# Editing a minibinder against a Paenibacillus DUF3303 protein

The starting design is an 80-residue minibinder that rests a pair of strands, part of a helix and several loops against its target, a DUF3303 domain-containing protein from Paenibacillus. All structures and outcomes here are computed predictions, plausible but not confirmed by measurement.

Target sequence: MERFLYTLDFYIMPSKRSQFEKNFEKIMEAHHNHDKGLGHRLTLYRTFVGGDDVLSLSIPMESLGDMDLWMHTPEIVIEYFGEEMGIRILNDYSAAMKVWKSKITKRYEFNTAI

Starting design: DLTKEEVKALAKQNFGMDPDDYNSKFTKKTSGNTTVYKFTVEVEDDDEDDPKQIDLTLSELKSKSGTVVKFFGMGVAESN

Folding the sequences together gives this model.
Amino acid sequence: MERFLYTLDFYIMPSKRSQFEKNFEKIMEAHHNHDKGLGHRLTLYRTFVGGDDVLSLSIPMESLGDMDLWMHTPEIVIEYFGEEMGIRILNDYSAAMKVWKSKITKRYEFNTAI
Amino acid sequence: DLTKEEVKALAKQNFGMDPDDYNSKFTKKTSGNTTVYKFTVEVEDDDEDDPKQIDLTLSELKSKSGTVVKFFGMGVAESN
């Protein structure tokens, strides 16, 4: 189990779910082109019961340096699709969300004296 | 253009972090149609002696039509 988990919670507007999904898939296509191993290291979860109704992207990381890729999503999308199409994809993706939130969590190990 | 205070409010909303609670530095850089606002914060890691330097970024992209897209990112700061 990796030391860190990078989590992005997407608060999707219900009426724009299809718009979000289509553009998110294009963003992930650009990321996958940039880092061919990416798909083996991430998972998508949707709130089923309890908490906020979000789509969560979870990315296990062995080191914090692994998240640098995710700082550069706009550049990766623009490089892959071109400036005009890339900005349109980013805009339509962003417009489909109320907000998104991110955090880094670190694996917690219980004291062996428990 | 966003002010430092506006960026701080957005950081609270998107990262759950107030840069004023950390030893932090603010920078702003514009290149072409993109402006990147950044808070670099020091974060303690119990397993290591040196604190981590974490960038909390907001990239603002302006389309030819004038649409402004905001994109938030989190990453390890360069050790300069």

On the binder's third and fourth strands, Leu61 and Phe71 meet target Pro74, Val69 lies against target Leu90 and Asn91, and Phe72 touches target Trp100. Asn14, in the binder's first helix, forms a backbone hydrogen bond with target Ser102. An acidic binder loop carrying Asp45, Asp47 and Glu48 faces the target's positively charged Arg3 and Lys106.

Each variant is compared with the working design, the best one so far.

## 1. F72L

Trading phenylalanine for leucine on the binder's fourth strand leaves computed binding about the same. Leucine rests against target Trp100 as the ring did, so this contact does not seem to require an aromatic partner. Elsewhere, binder Ser63 comes into contact with target Ile87. The edit is not kept.

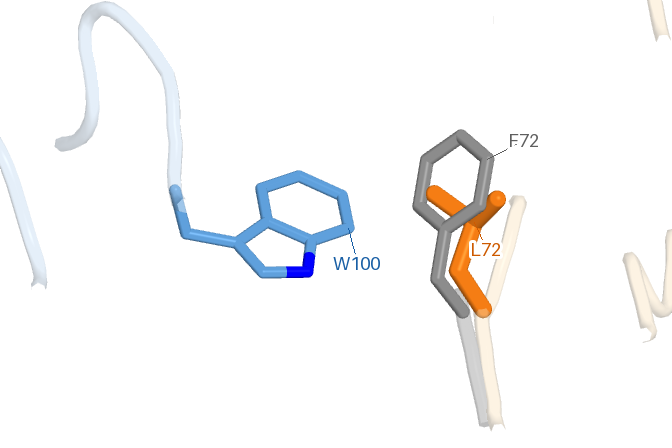
F72L beside target Trp100, with the old side chain in gray, the new one in orange and the target in blue. In every panel, a dashed line is a polar contact in that particular model; the discussion ignores those that don't recur across predictions.

## 2. K64A

This edit in a binder loop is expected to neither help nor hurt. Lys64 lies against target Glu84 and forms a salt bridge with it, while alanine has no stable contact. Exposed charge pairs often contribute little because water competes for both partners, which may apply here. The working design keeps lysine.

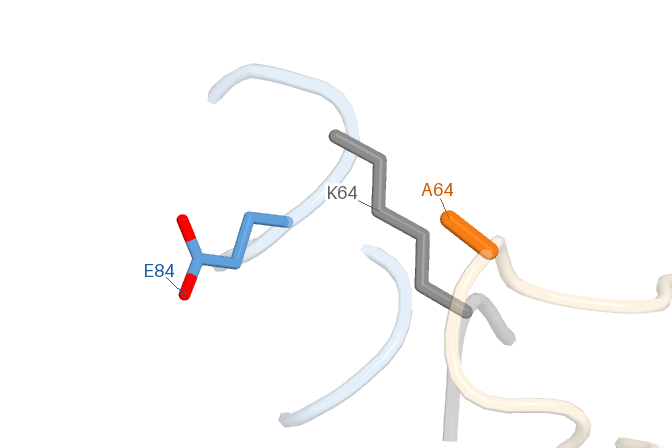
The K64A edit with target Glu84.

## 3. E48A

Removing a glutamate from the binder's acidic loop brings no clear predicted gain or loss. Its salt bridge with target Arg3 disappears, but binder Asp45 and Asp47 also pair with that arginine and may make Glu48 dispensable. The edit is set aside.

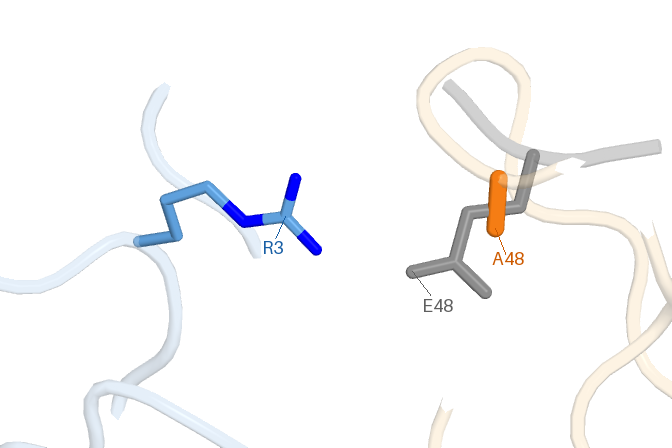
E48A shown next to target Arg3.

## 4. D46A

Alanine at position 46 of the same loop is computed to be neutral. Binder Asp46 only grazes target Lys106, and alanine finds no lasting partner, so there is apparently little to lose. Aspartate stays.

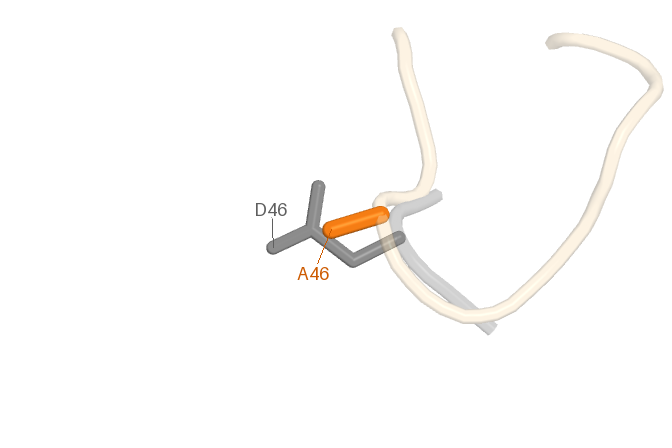
The D46A site, with no target residue near enough to draw.

## 5. K70W

Computed binding holds level when tryptophan replaces lysine on the binder's fourth strand. Both side chains merely brush target Ser94. A large ring offers plenty of surface to bury, but this one seems to find nowhere to bury it, and it is not adopted.

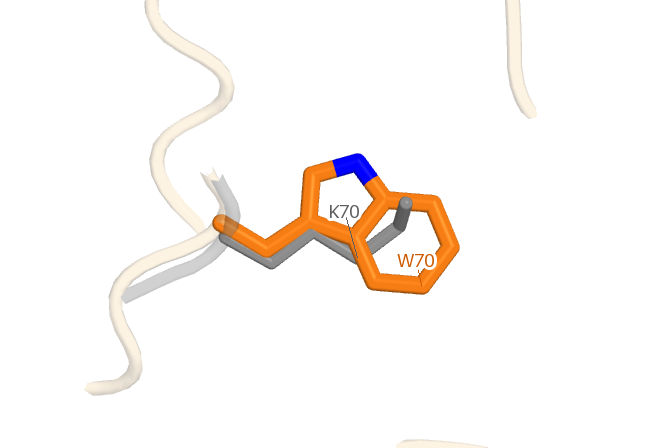
K70W on the binder, with no target residue within drawing range.

## 6. M74I

Swapping this binder loop methionine for isoleucine makes little predicted difference. Met74 touches target Tyr6, Met67 and Ile104. The shorter, branched isoleucine keeps Tyr6 and Ile104 but loses Met67, suggesting that the remaining nonpolar contact is enough in this arrangement. The working design retains methionine.

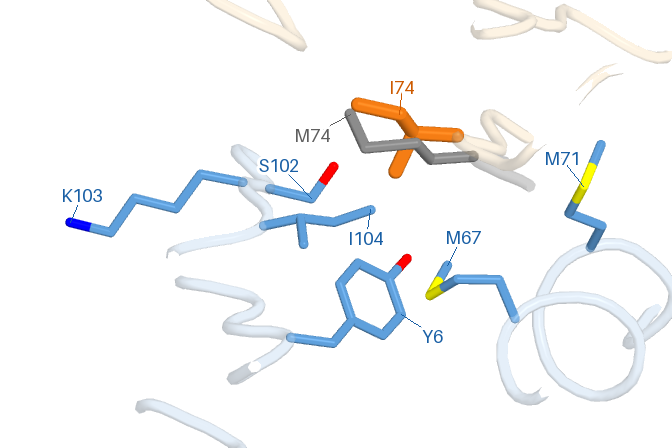
M74I among target Tyr6, Met67, Met71 and Ile104.

## 7. T67Q

The calculation is indifferent to glutamine at this fourth-strand position. Despite its longer reach, it makes only the marginal contact with target Asn91 that threonine did. Binder Asn33 also loses its hydrogen bond to target Glu83, at no evident net cost. The edit is dropped.

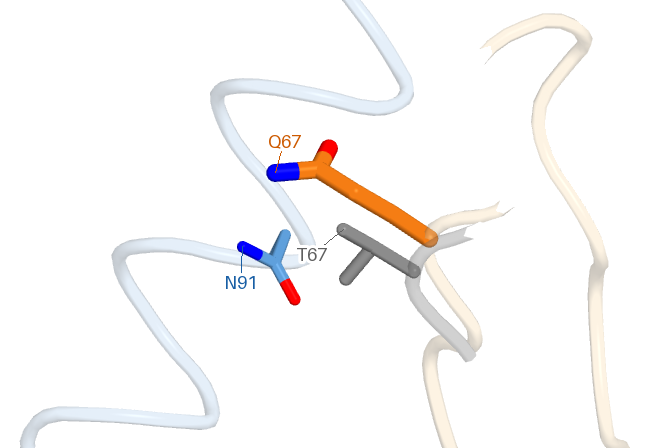
The T67Q edit near target Asn91.

## 8. F71D

Putting aspartate in place of binder Phe71 leaves predicted binding roughly unchanged. The ring covers target Thr73 and Pro74, whereas aspartate reaches only Pro74. Its neighbors adjust: binder Leu61 moves from target Pro74 to Ile78, and binder Val69 from target Asn91 to Pro74. That repacking may offset the missing ring. Phenylalanine remains in the working design.

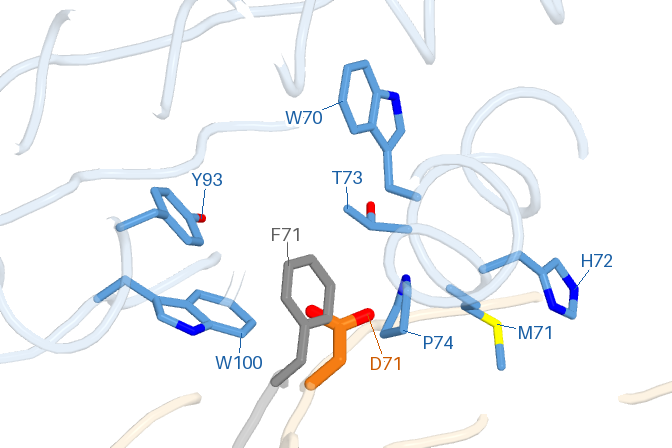
F71D with target Trp70, Thr73, Pro74 and Tyr93 among its surroundings.

## 9. F71T

Threonine at the same position is also computed to be neutral, and is not kept. Like aspartate, it holds on to target Pro74 and gives up Thr73. With both small replacements tolerated, the binder's ring appears to add little in the starting pose.

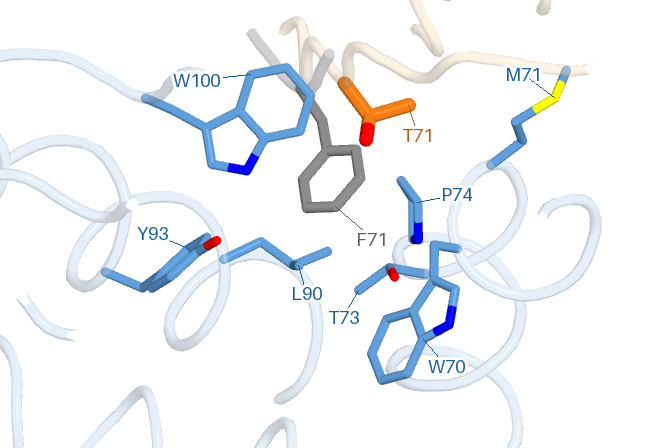
F71T near target Thr73, Pro74, Leu90 and Tyr93.

## 10. L61Y

Tyrosine on the binder's third strand yields no appreciable predicted gain. Leu61 sits on target Pro74, while tyrosine instead meets target Ile78 and Ile87 and hydrogen bonds to Glu83. Binder Val69 also reaches target Ile87. The interface looks richer, so the contacts do not explain the flat result. Leucine stays.

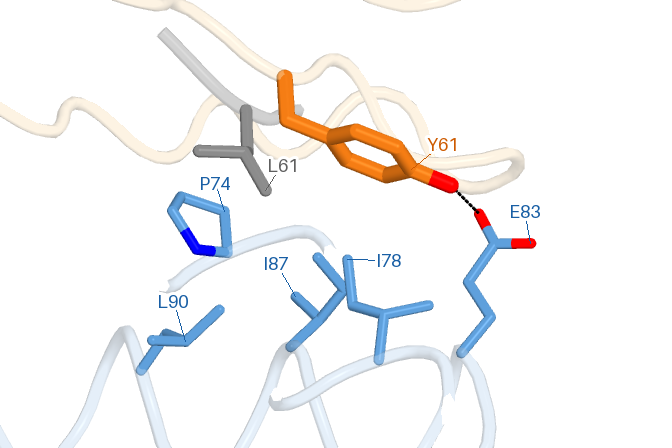
L61Y alongside target Pro74, Ile78, Glu83 and Ile87.

## 11. G73I

Giving this binder loop glycine an isoleucine side chain is expected to have little effect. Glycine hardly reaches target Met71, whereas isoleucine settles against both Trp70 and Met71. One possibility is that fitting a branched residue into the loop costs as much as the packing returns. The edit is not carried forward.

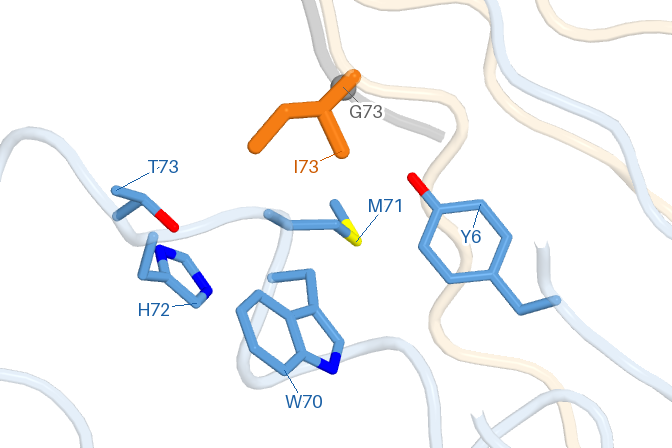
G73I with target Tyr6 and the stretch from Trp70 to Thr73.

## 12. N14V

With valine in the binder's first helix, computed binding stays about where it was. The hydrogen bond to target Ser102 survives, as it can when both partners are backbone atoms. Valine adds contact with target Trp100, apparently too little to matter, and the working design keeps asparagine.

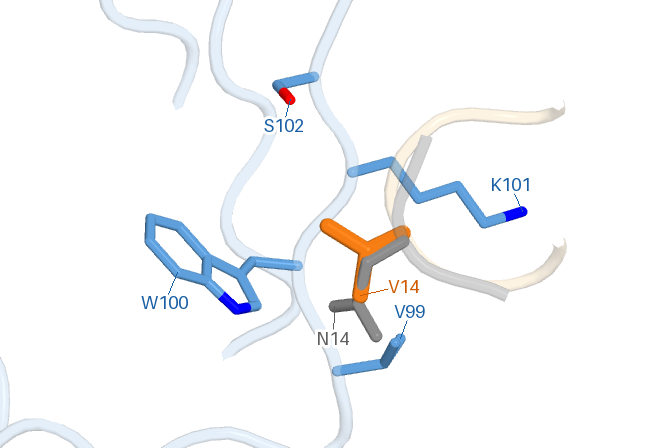
N14V beside target Val99, Trp100, Lys101 and Ser102.

## 13. D47M

Methionine in the acidic loop is neither favored nor disfavored by the calculation. Binder Asp47 forms salt bridges with target Arg3 and Lys106, while methionine simply leans on Arg3. Binder Asp46 now pairs with that arginine as Glu48 lets go, which suggests that the loop's acids can cover for one another. The edit is set aside.

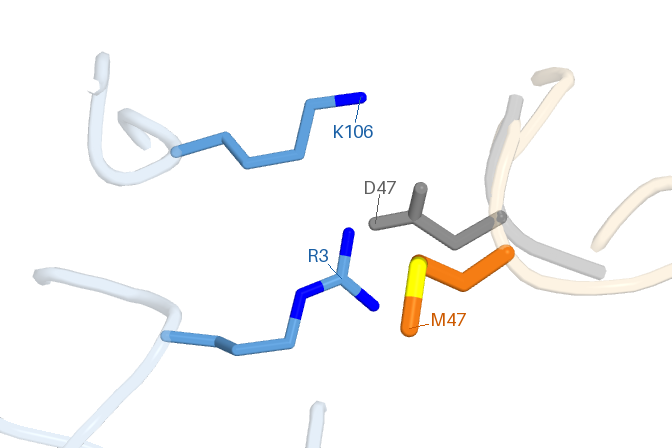
D47M facing target Arg3 and Lys106.

## 14. F72Y

Adding a hydroxyl to binder Phe72 produces no clear change in predicted binding. Tyrosine lies against target Trp100 as phenylalanine does, and the hydroxyl finds no hydrogen bond across the interface. The working design is still the starting sequence.

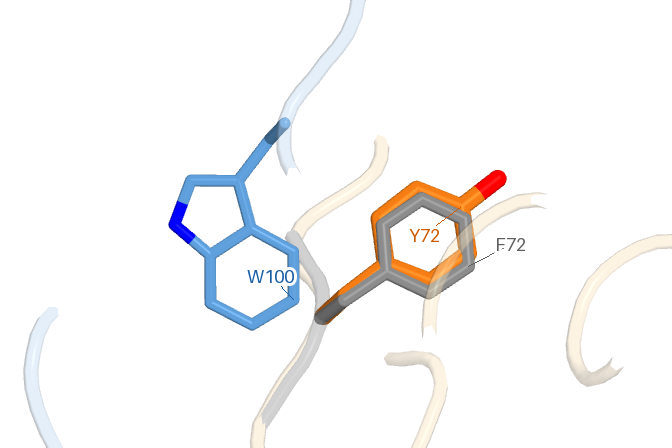
The F72Y edit next to target Trp100.

## 15. V69L

Computed binding goes up sharply when leucine replaces valine on the binder's fourth strand. Both residues contact target Leu90 and Asn91, but with leucine the binder shifts on the target.

Binder Phe15 now meets target Met71, and binder Ile54 meets target Leu64. Binder Asn14 exchanges its backbone bond with target Ser102 for a hydrogen bond to Trp100. Meanwhile, binder Gln13 leaves target Val99 and binder Phe71 leaves target Thr73.

Leucine branches one carbon farther from the backbone than valine. That reach plausibly reseats the strand against the target helix and lets distant nonpolar surfaces meet. V69L enters the working design.

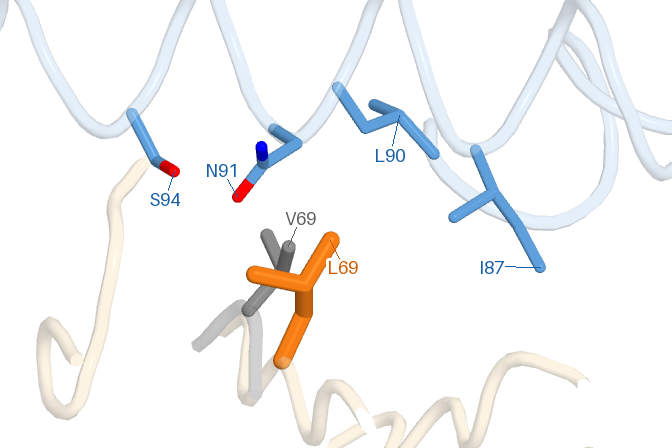
V69L against target Ile87, Leu90, Asn91 and Ser94.

## 16. G75T

Replacing this binder loop glycine with threonine causes a large predicted loss. Gly75 sits just within reach of target Met97 and Trp100, whereas threonine lies against target Asp68 and Met71 in an altered pose. Binder Phe15 loses target Met71, and binder Asn14 trades its packing and hydrogen bond with target Trp100 for bonds to the backbone of Trp100 and Ser102.

The loop may need glycine's small size or flexibility to keep the binder seated as before. The working design keeps Gly75.

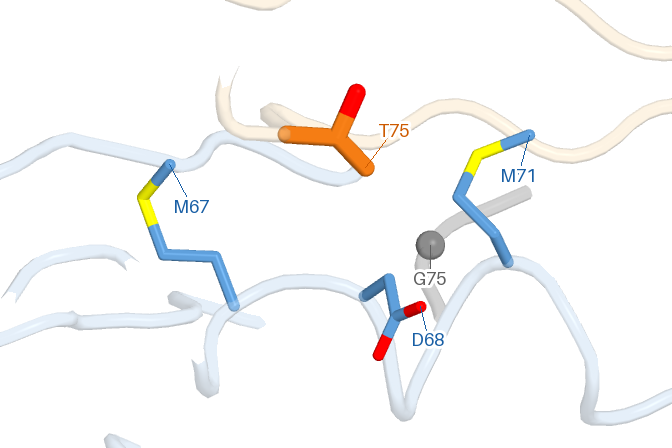
G75T with target Met67, Asp68 and Met71, the old binder overlaid on the new pose.

## 17. N14H

Histidine at binder position 14 is computed to be favorable. Asparagine already touches target Trp100 and hydrogen bonds to it. Histidine does both, adds a hydrogen bond to the Trp100 backbone and gains backbone hydrogen bonding with target Ser102.

Binder Phe15, Val43 and Leu69 pick up target Met67, Leu64 and Ile87, respectively, although binder Ser59 stops packing against target Pro74 and binder Met74 leaves target Phe10 and Phe24. A ring that can both pack and hydrogen bond seems to suit this target strand. Valine's side chain offered only packing, though it was tried in the earlier pose. N14H joins V69L in the working design.

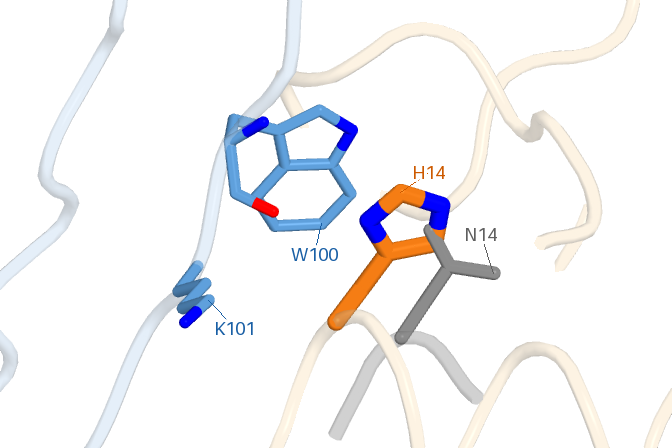
N14H beside target Trp100 and Lys101.

## 18. T67L

Leucine at this fourth-strand position is expected to hurt considerably. It presses against target Asn91, which threonine only skims, and the binder shifts. Binder His14 loses its packing against target Trp100 and part of its hydrogen bonding to Trp100 and Ser102. Binder Lys52 also ends up near target Arg3, bringing positive charges together.

The local contact appears to come at the expense of the wider fit. Glutamine was tolerated here in the starting pose, so length alone may not be the cause. Thr67 stays.

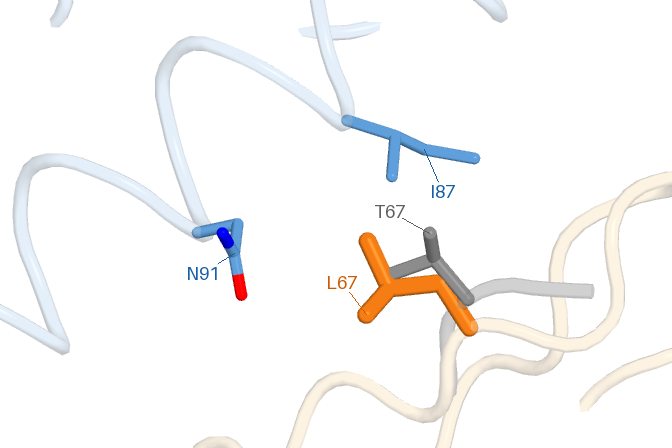
T67L near target Ile87 and Asn91.

## 19. F72I

The calculation strongly disfavors isoleucine at binder position 72. In the working design, Phe72 spans target Met71 and Trp100, but isoleucine reaches only Trp100. Binder Phe15 also slides from those residues to target Ser102 and Ile104, and binder Val43 loses target Leu64.

Leucine and tyrosine were tolerated when Phe72 packed against Trp100 alone. The ring may matter more now that it also meets Met71, or isoleucine's branching near the backbone may fit poorly. These variants cannot separate the explanations. The edit is rejected.

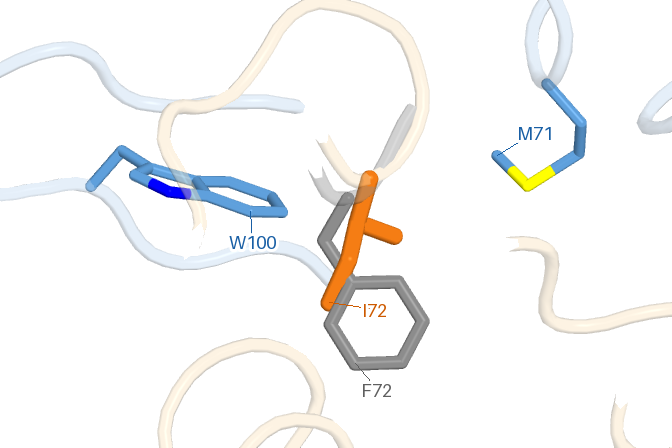
F72I with target Met71 and Trp100.

## The final design

The best design carries V69L and N14H. Its predicted binding is far better than that of the start, and its interface is modelled with confidence.

Final sequence: DLTKEEVKALAKQHFGMDPDDYNSKFTKKTSGNTTVYKFTVEVEDDDEDDPKQIDLTLSELKSKSGTVLKFFGMGVAESN

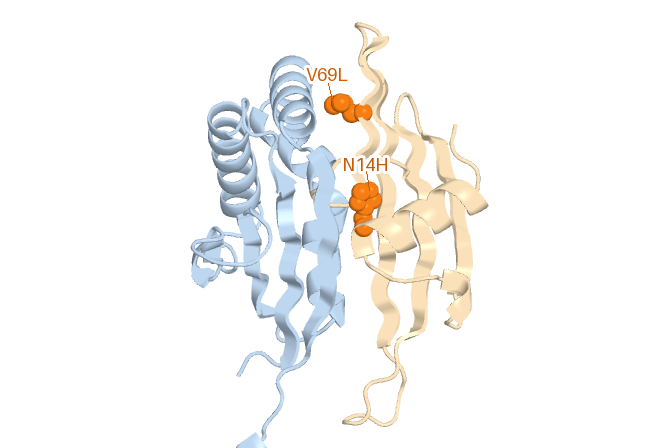
The whole final complex, with the target in pale blue, the binder in pale orange and the side chains changed by V69L and N14H as orange spheres.

## What this target wants from a binder

The predictions favor a broad nonpolar contact with the target's helices, joined by hydrogen bonds to its strand at Trp100 and Ser102. The clearest preferences are leucine at binder position 69, against target Ile87, Leu90 and Asn91, and histidine at binder position 14, where it both packs and hydrogen bonds. Histidine's predicted benefit is seen only with Leu69 already present, as it is never tried alone.

In that pose, the calculation prefers phenylalanine to isoleucine at binder position 72, where it shares target Met71 and Trp100 with binder Phe15. The modelled interface also places binder Val43 and Ile54 on target Leu64, binder Leu61 and Phe71 around target Pro74, and binder Met74 among target Leu8, Met28, Leu57 and Trp70. Nonpolar side chains look suitable at these sites, though none is edited in the final pose. The acidic loop complements target Arg3 and Lys106, yet binder Asp46, Asp47 and Glu48 each appear individually replaceable in the starting design.

The predictions favor keeping glycine at binder position 75 and threonine at 67. They argue against added bulk that, like G75T or T67L, gains a local contact while disturbing how the binder's first helix sits against the target.